Biochemist: The target is a HEPN domain-containing protein from Rhodospirillales.

Target sequence: MSGPDEQDIIQWQDALRWLERAMDDLRAVRVLLRDGITMQAAFHLQQAIEKSLKALLVVARQDVRKTHDLNTLADLARRHWPALVASPFALSYVSRWYIISRYPGDDDIGPTAAEVQAALPEVEALFSTVIDQAPAAVAPEAESIRQGGR

Starting minibinder: SPPPTAEEIIEEGEEAYEEVPIEEILRFYIELLERASEAGVEDIQEVANGGFRLEMRLEEAEEEGVEIDEEDVKAFLRLAMRLLRQIEQ

The two are predicted to dock like this:
């Protein structure tokens, strides 16, 4: 099997920038949940999924779409990696966490801390699955990002 | 160039914010959250609110096709500098 061409490596270098930002979001989720700040934790968890999916779109040489709709991003990513996004946690529900967090209103029902906590390991698993796709040429950098390096 | 450290942001202050990419300011927000939590600073909610507000203003500006309001960035930087001094005490 031939290794990735030079353009694929360039795309993965760019995708790793997105994944590094997704890891930052996951770090924020852990801190915010620990300190009982659930709405901002939910926002960052949604952002971690969004950035992980956008990294796949970069690799697929697709324009990174300006959308926060996780189902749209997942559908596009699934066209290139059908097994990868096979079991995302209720993406329609989590997708709403961006809007609810942005405009907490008197009739908006945000997620509970338990819901965000339950989703966190599934999002961490998605992140890991995406970064596992990195070719050998950038695997050391990808592993550094996975371990929370900078 | 590597992203600015917390000390570099303090030294640069709000006067130098235009030379620091907004993405690096947002990354610093995440680092500030972690440091504030580890130090036991009582104002962790204020850090979370400040960073979240900055992110929302950036998204609103992008959606409207305009540049982010300079005062929103400066407000975050003033908060960050104050909280970082508390952490270092």
């Amino acid at each position: 099997m031939s290794g990735p061409d030079e353009q694929d490596i360039i795309q993965w270098q760019d995708a790793l920038r997105w994944l590094e930002r997704a890891m930052d979001d996951l770090r924020a989720v852990r801190v915010l949940l620990r300190d009982g700040i659930t709405m901002q934790a939910a926002f960052h968890l949604q952002q971690a999924i969004e950035k992980s999916l956008k990294a796949l779109l970069v690799v697929a040489r697709q324009d990174v779409r300006k959308t926060h709709d996780l189902n749209t991003l997942a559908d596009l990513a699934r066209r290139h990696w059908p097994a990868l996004v096979a079991s995302p946690f209720a993406l329609s529900y989590v997708s709403r966490w961006y809007i609810i967090s942005r405009y907490p209103g008197d009739d908006d029902i945000g997620p509970t801390a338990a819901e965000v906590q339950a989703a966190l390991p599934e999002v961490e698993a998605l992140f890991s699955t995406v970064i596992d796709q990195a070719p050998a040429a950038v695997a050391p950098e990808a592993e550094s990002i996975r371990q929370g390096g900078r | 160039s590597p992203p600015p450290t917390a000390e570099e942001i303090i030294e640069e202050g709000e006067e130098a914010y235009e030379e620091v990419p907004i993405e690096e300011i947002l990354r610093f927000y995440i680092e500030l959250l972690e440091r504030a939590s580890e130090a036991g600073v009582e104002d962790i909610q204020e850090v979370a609110n400040g960073g979240f507000r900055l992110e929302m203003r950036l998204e609103e500006a992008e959606e409207e096709g305009v540049e982010i309001d300079e005062e929103d960035v400066k407000a975050f930087l003033r908060l960050a500098m104050r909280l970082l001094r508390q952490i270092e005490q």

Structural biologist: Every structure and binding outcome here is computed, not measured.

Biochemist: What does E38D+A48E do to the starting binder?

Structural biologist: It ranks far worse. D38, on helix 3, gains a salt bridge to target R34. On helix 4, A48 only grazes the target, whereas E48 presses against target L32 and Q40 and hydrogen-bonds to H44. Binder F52 loses target Q40, so crowding, or a charge beside leucine, may outweigh the gains.

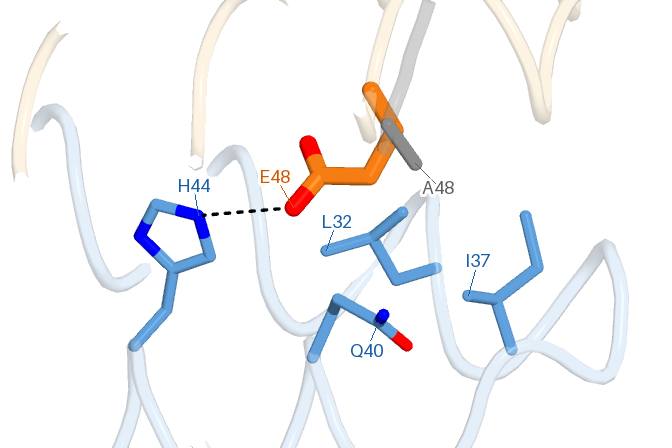
A48E near target L32, I37, Q40 and H44, with the old side chain gray, the new one orange and target residues blue. In every panel, a dashed line is a polar contact in that particular model; the description keeps to bonds found in a majority of the models.

Biochemist: Back on the starting binder, what about F52A+E55G+M56F in helix 4?

Structural biologist: That is predicted to weaken binding. A52 keeps target F43 but gives up Q40 and S101, G55 makes no steady contact, and F56 trades target R102 for Y98. Binder E63 also loses its salt bridge to R102. Reduced packing and a helix-loosening glycine are both plausible causes.

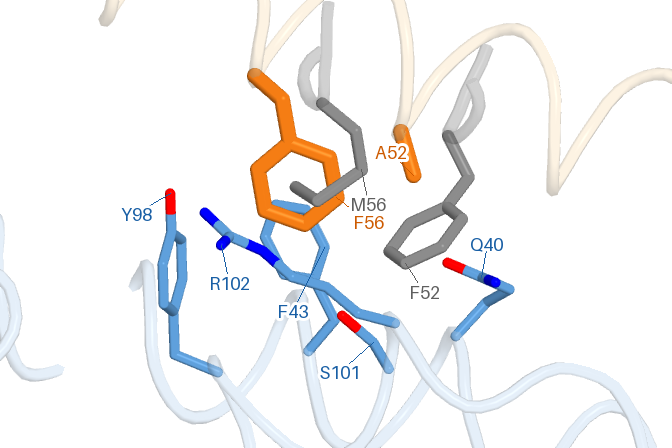
M56F and F52A with target Q40, F43, Y98, S101 and R102.

Biochemist: And R27H+A48W?

Structural biologist: It is far inferior by the score. Binder R27, on helix 3, forms salt bridges with target E20 and D24; histidine replaces them with hydrogen bonds to D24 and R150. Bulky W48 reaches target L32, Q40 and H44, but binder N49 and F52 both lose Q40, again suggesting crowding.

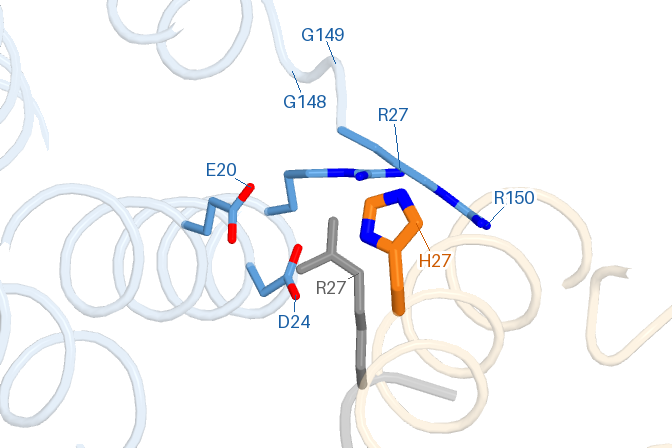
R27H with target E20, D24, R27 and R150.

Biochemist: How does R27D+E38Q fare?

Structural biologist: It is predicted to bind far worse. Aspartate forfeits both salt bridges and puts a negative charge beside target D24, a likely source of repulsion. Binder Q38 has no steady contact.

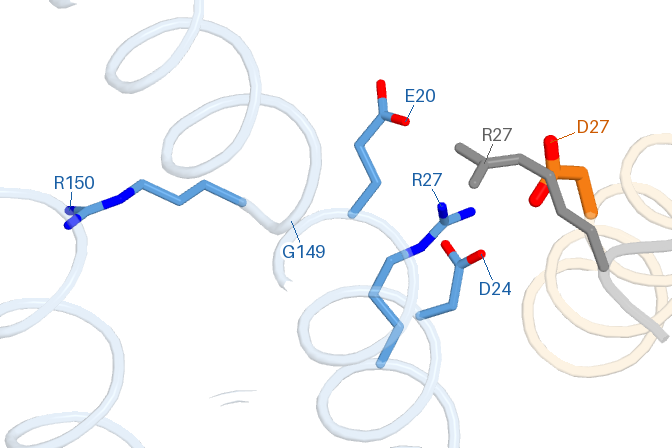
R27D with target E20, D24 and R27.

Biochemist: What happens with E31D+E55T?

Structural biologist: This design ranks better and becomes the best design so far. On helix 3, the shorter D31 turns a glancing contact with target R27 into a salt bridge, while T55 settles its methyl-bearing side chain against target F43. Either could help, although binder Y29 and E59 lose hydrogen bonds to target H44 and H68.

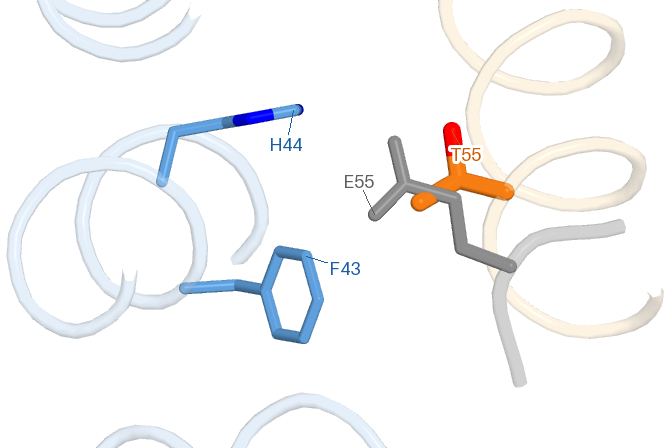
E55T beside target F43 and H44.

Biochemist: Building on that, what about R27N+N49Q?

Structural biologist: The pair is predicted to weaken binding greatly. Neutral N27 cannot form the salt bridges to target E20 and D24. On helix 4, the longer Q49 loses asparagine's hydrogen bond to target Q40. Both charge and reach may matter.

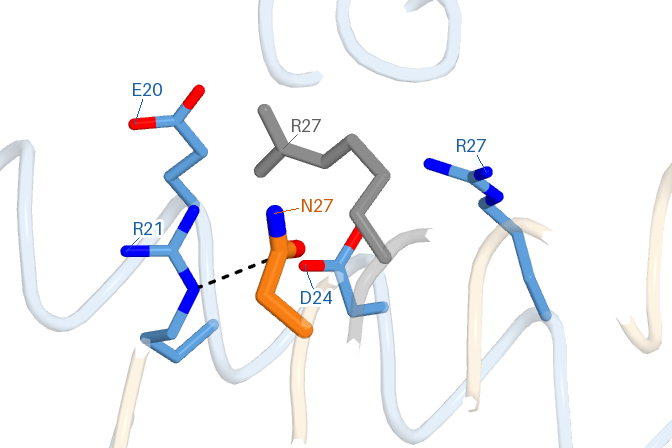
R27N with target E20, R21, D24 and R27.

Biochemist: And E34Q+S37W+Q45F?

Structural biologist: It ranks far worse, and no reliable binding arrangement emerges. In the best design so far, helix 3 pairs E34 with target R27 and hydrogen-bonds through S37 to target R34 and D35, while Q45, on helix 4, rests against target I37. I can't tell which replacement does the damage.

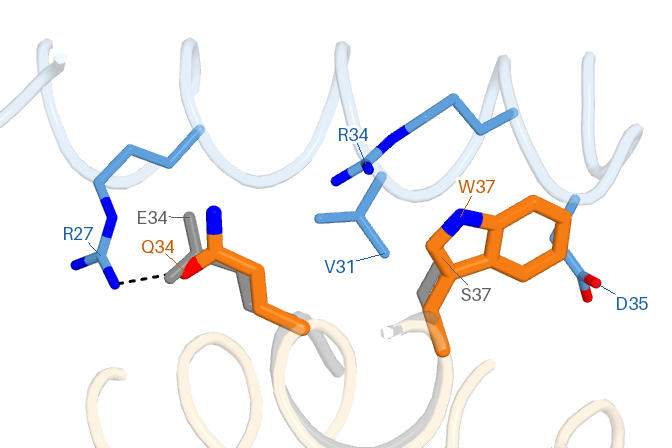
S37W and E34Q with target R27, V31, R34 and D35.

Biochemist: What does E34K+Q45H give?

Structural biologist: A design far inferior by the score. K34 still touches target V31 and H45 still touches target I37, but the salt bridge to target R27 disappears. Reversing the charge beside that arginine is the likelier culprit.

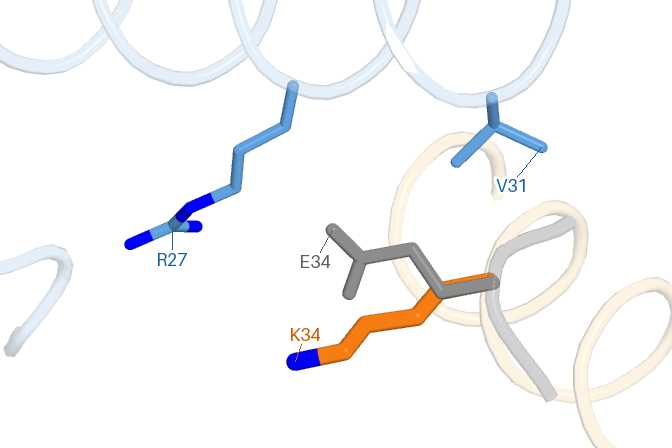
E34K with target R27 and V31.

Biochemist: How about E23Q+E60I+E62R?

Structural biologist: It is predicted to bind much worse. Q23, on helix 3, gains contact with target R21, and I60, on helix 4, with target R102, while R62 only brushes target K66. These contacts don't explain the drop, though removing acids near basic target residues may contribute.

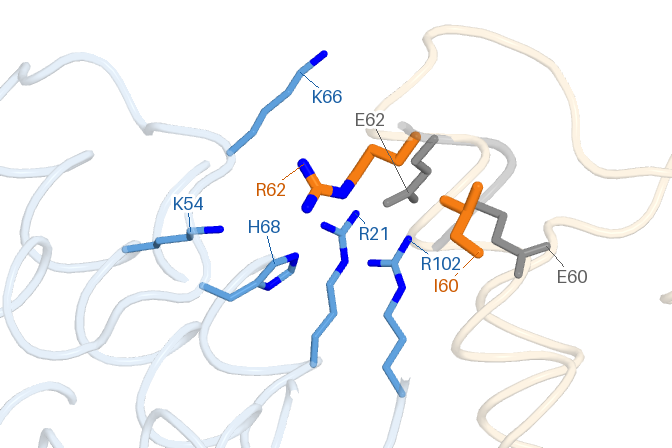
E62R and E60I with target R21, K66, H68 and R102.

Biochemist: And E23D+D43V+T55E?

Structural biologist: It is superior by the score and is now the best design so far, retaining D31. D23 still only grazes target R21, V43 on helix 4 makes no steady contact, and the restored E55 loosens contact with target F43. The benefit may be indirect: binder Y29 regains its hydrogen bond to target H44, and binder L33 meets target A28.

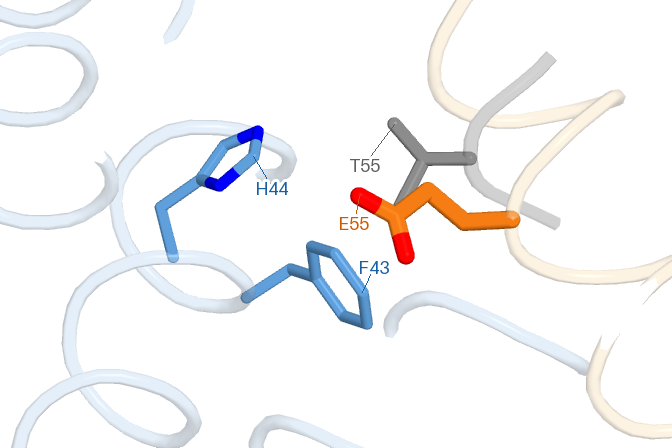
T55E beside target F43 and H44.

Biochemist: From there, what does S37D+N49Q do?

Structural biologist: It ranks worse. D37 gains a salt bridge to target R34 but sits near the negative D35, whereas serine hydrogen-bonds to both. Q49 again loses the hydrogen bond to target Q40. Either change could be responsible.

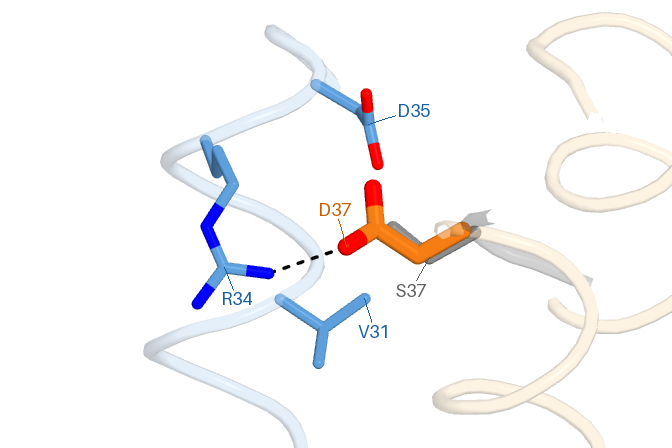
S37D with target V31, R34 and D35.

Biochemist: What about N49Y+E63Y?

Structural biologist: Binding is predicted to weaken. Y49 loses the hydrogen bond to target Q40, and Y63, on helix 4, swaps a salt bridge with target R102 for contact with K66. The rings apparently don't repay those polar losses.

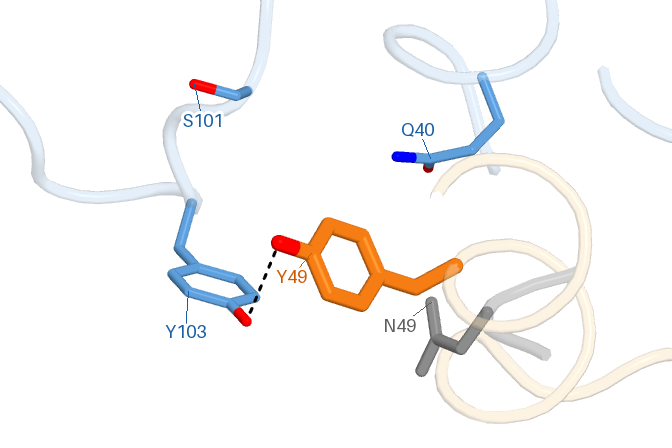
N49Y with target Q40, S101 and Y103.

Biochemist: And S37D+E59Q?

Structural biologist: That is inferior by the score. D37 again pairs with target R34, and Q59, on helix 4, moves its hydrogen bonding from target H68 to Q47 and Y98. Binder Y29 loses target H44 and binder E34 loses target V31, so helix 3 may sit less well.

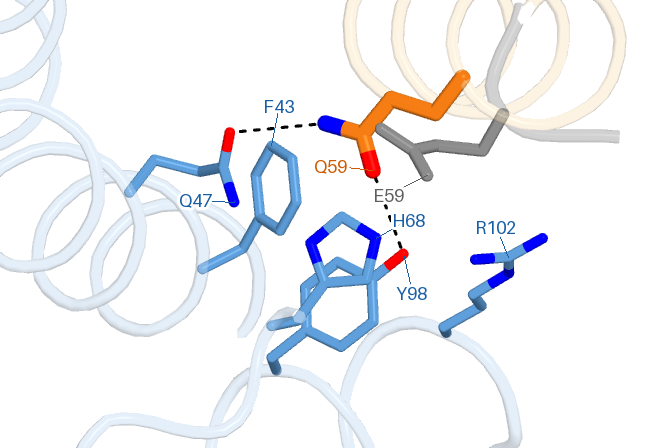
E59Q with target F43, Q47, H68, Y98 and R102.

Biochemist: How does Y29L+Q45E+I68L compare?

Structural biologist: It ranks far worse, with the binder's placement uncertain. On helix 3, leucine cannot supply tyrosine's hydrogen bond to target H44, and E45 would bring charge beside hydrophobic target I37. Binder I68 is a loop residue without steady target contact. The cause remains unresolved.

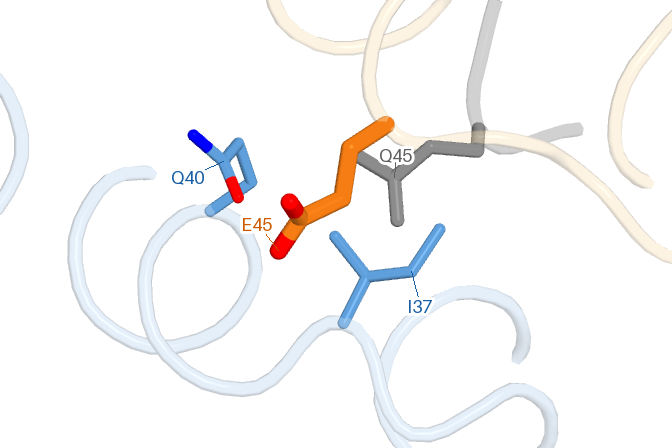
Q45E with target I37 and Q40.

Biochemist: What about L26A+E63D?

Structural biologist: It is predicted to bind far worse. A26, on helix 3, loses leucine's packing against target R21, and D63 loses the salt bridge to target R102, probably through shorter reach. Binder M56 also lets go of target F43, and binder E62 of target K66.

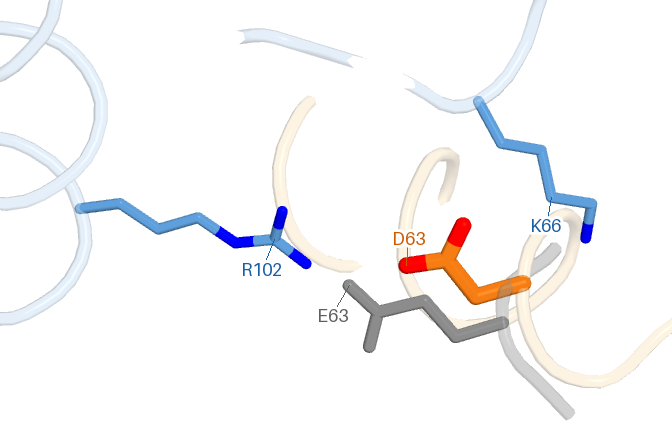
E63D with target K66 and R102.

Biochemist: And E34R+S37R+E62G?

Structural biologist: It is far inferior by the score, and the model cannot place it with confidence. The new arginines would face target R27 and R34, inviting repulsion, while glycine removes the side chain that pairs with target K66.

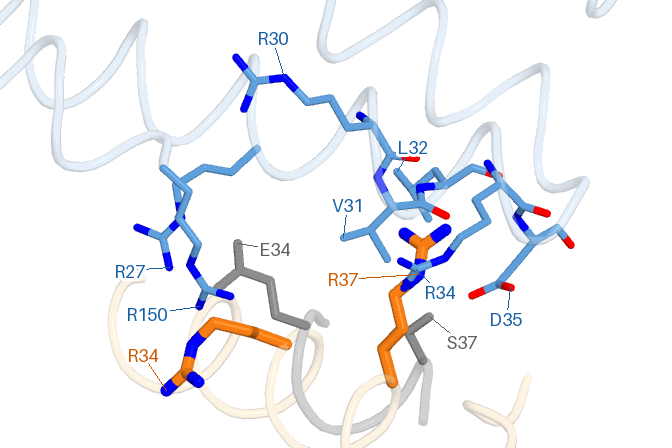
E34R and S37R, laid onto the earlier design's pose, with target R27, V31, R34 and D35.

Biochemist: Which design comes out best overall?

Structural biologist: The one carrying E23D+D43V+E31D, with position 55 back at glutamate. It ranks far better than the start, and its interface is confidently predicted.

Final sequence: SPPPTAEEIIEEGEEAYEEVPIDEILRFYIDLLERASEAGVEVIQEVANGGFRLEMRLEEAEEEGVEIDEEDVKAFLRLAMRLLRQIEQ

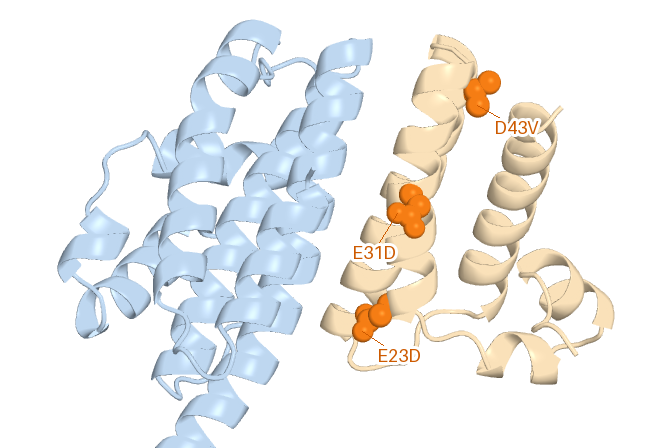
The final complex, with the target pale blue, the binder pale orange and side chains that differ from the start as orange spheres.

Biochemist: So what does this target want from a binder?

Structural biologist: The predictions favor matched charges around a hydrophobic patch, though no mutation is tested alone. On binder helix 3, they favor arginine at 27 for target D24, acids at 31 and 34 for target R27, and a small serine at 37 for target R34 and D35. Binder Y29 meets target H44, with L26, I30 and L33 adding hydrophobic packing.

On helix 4, they favor F52 and M56 against target F43, I44 and Q45 against target I37, and N49 hydrogen-bonding to target Q40. Glutamates at 59, 62 and 63 reach target H68, K66 and R102.

They disfavor removing the binder's positive charge at 27 or its negative charge at 34, enlarging A48, S37 or N49, and trimming L26, F52 or E63. New contacts often fail to compensate when these interactions are lost.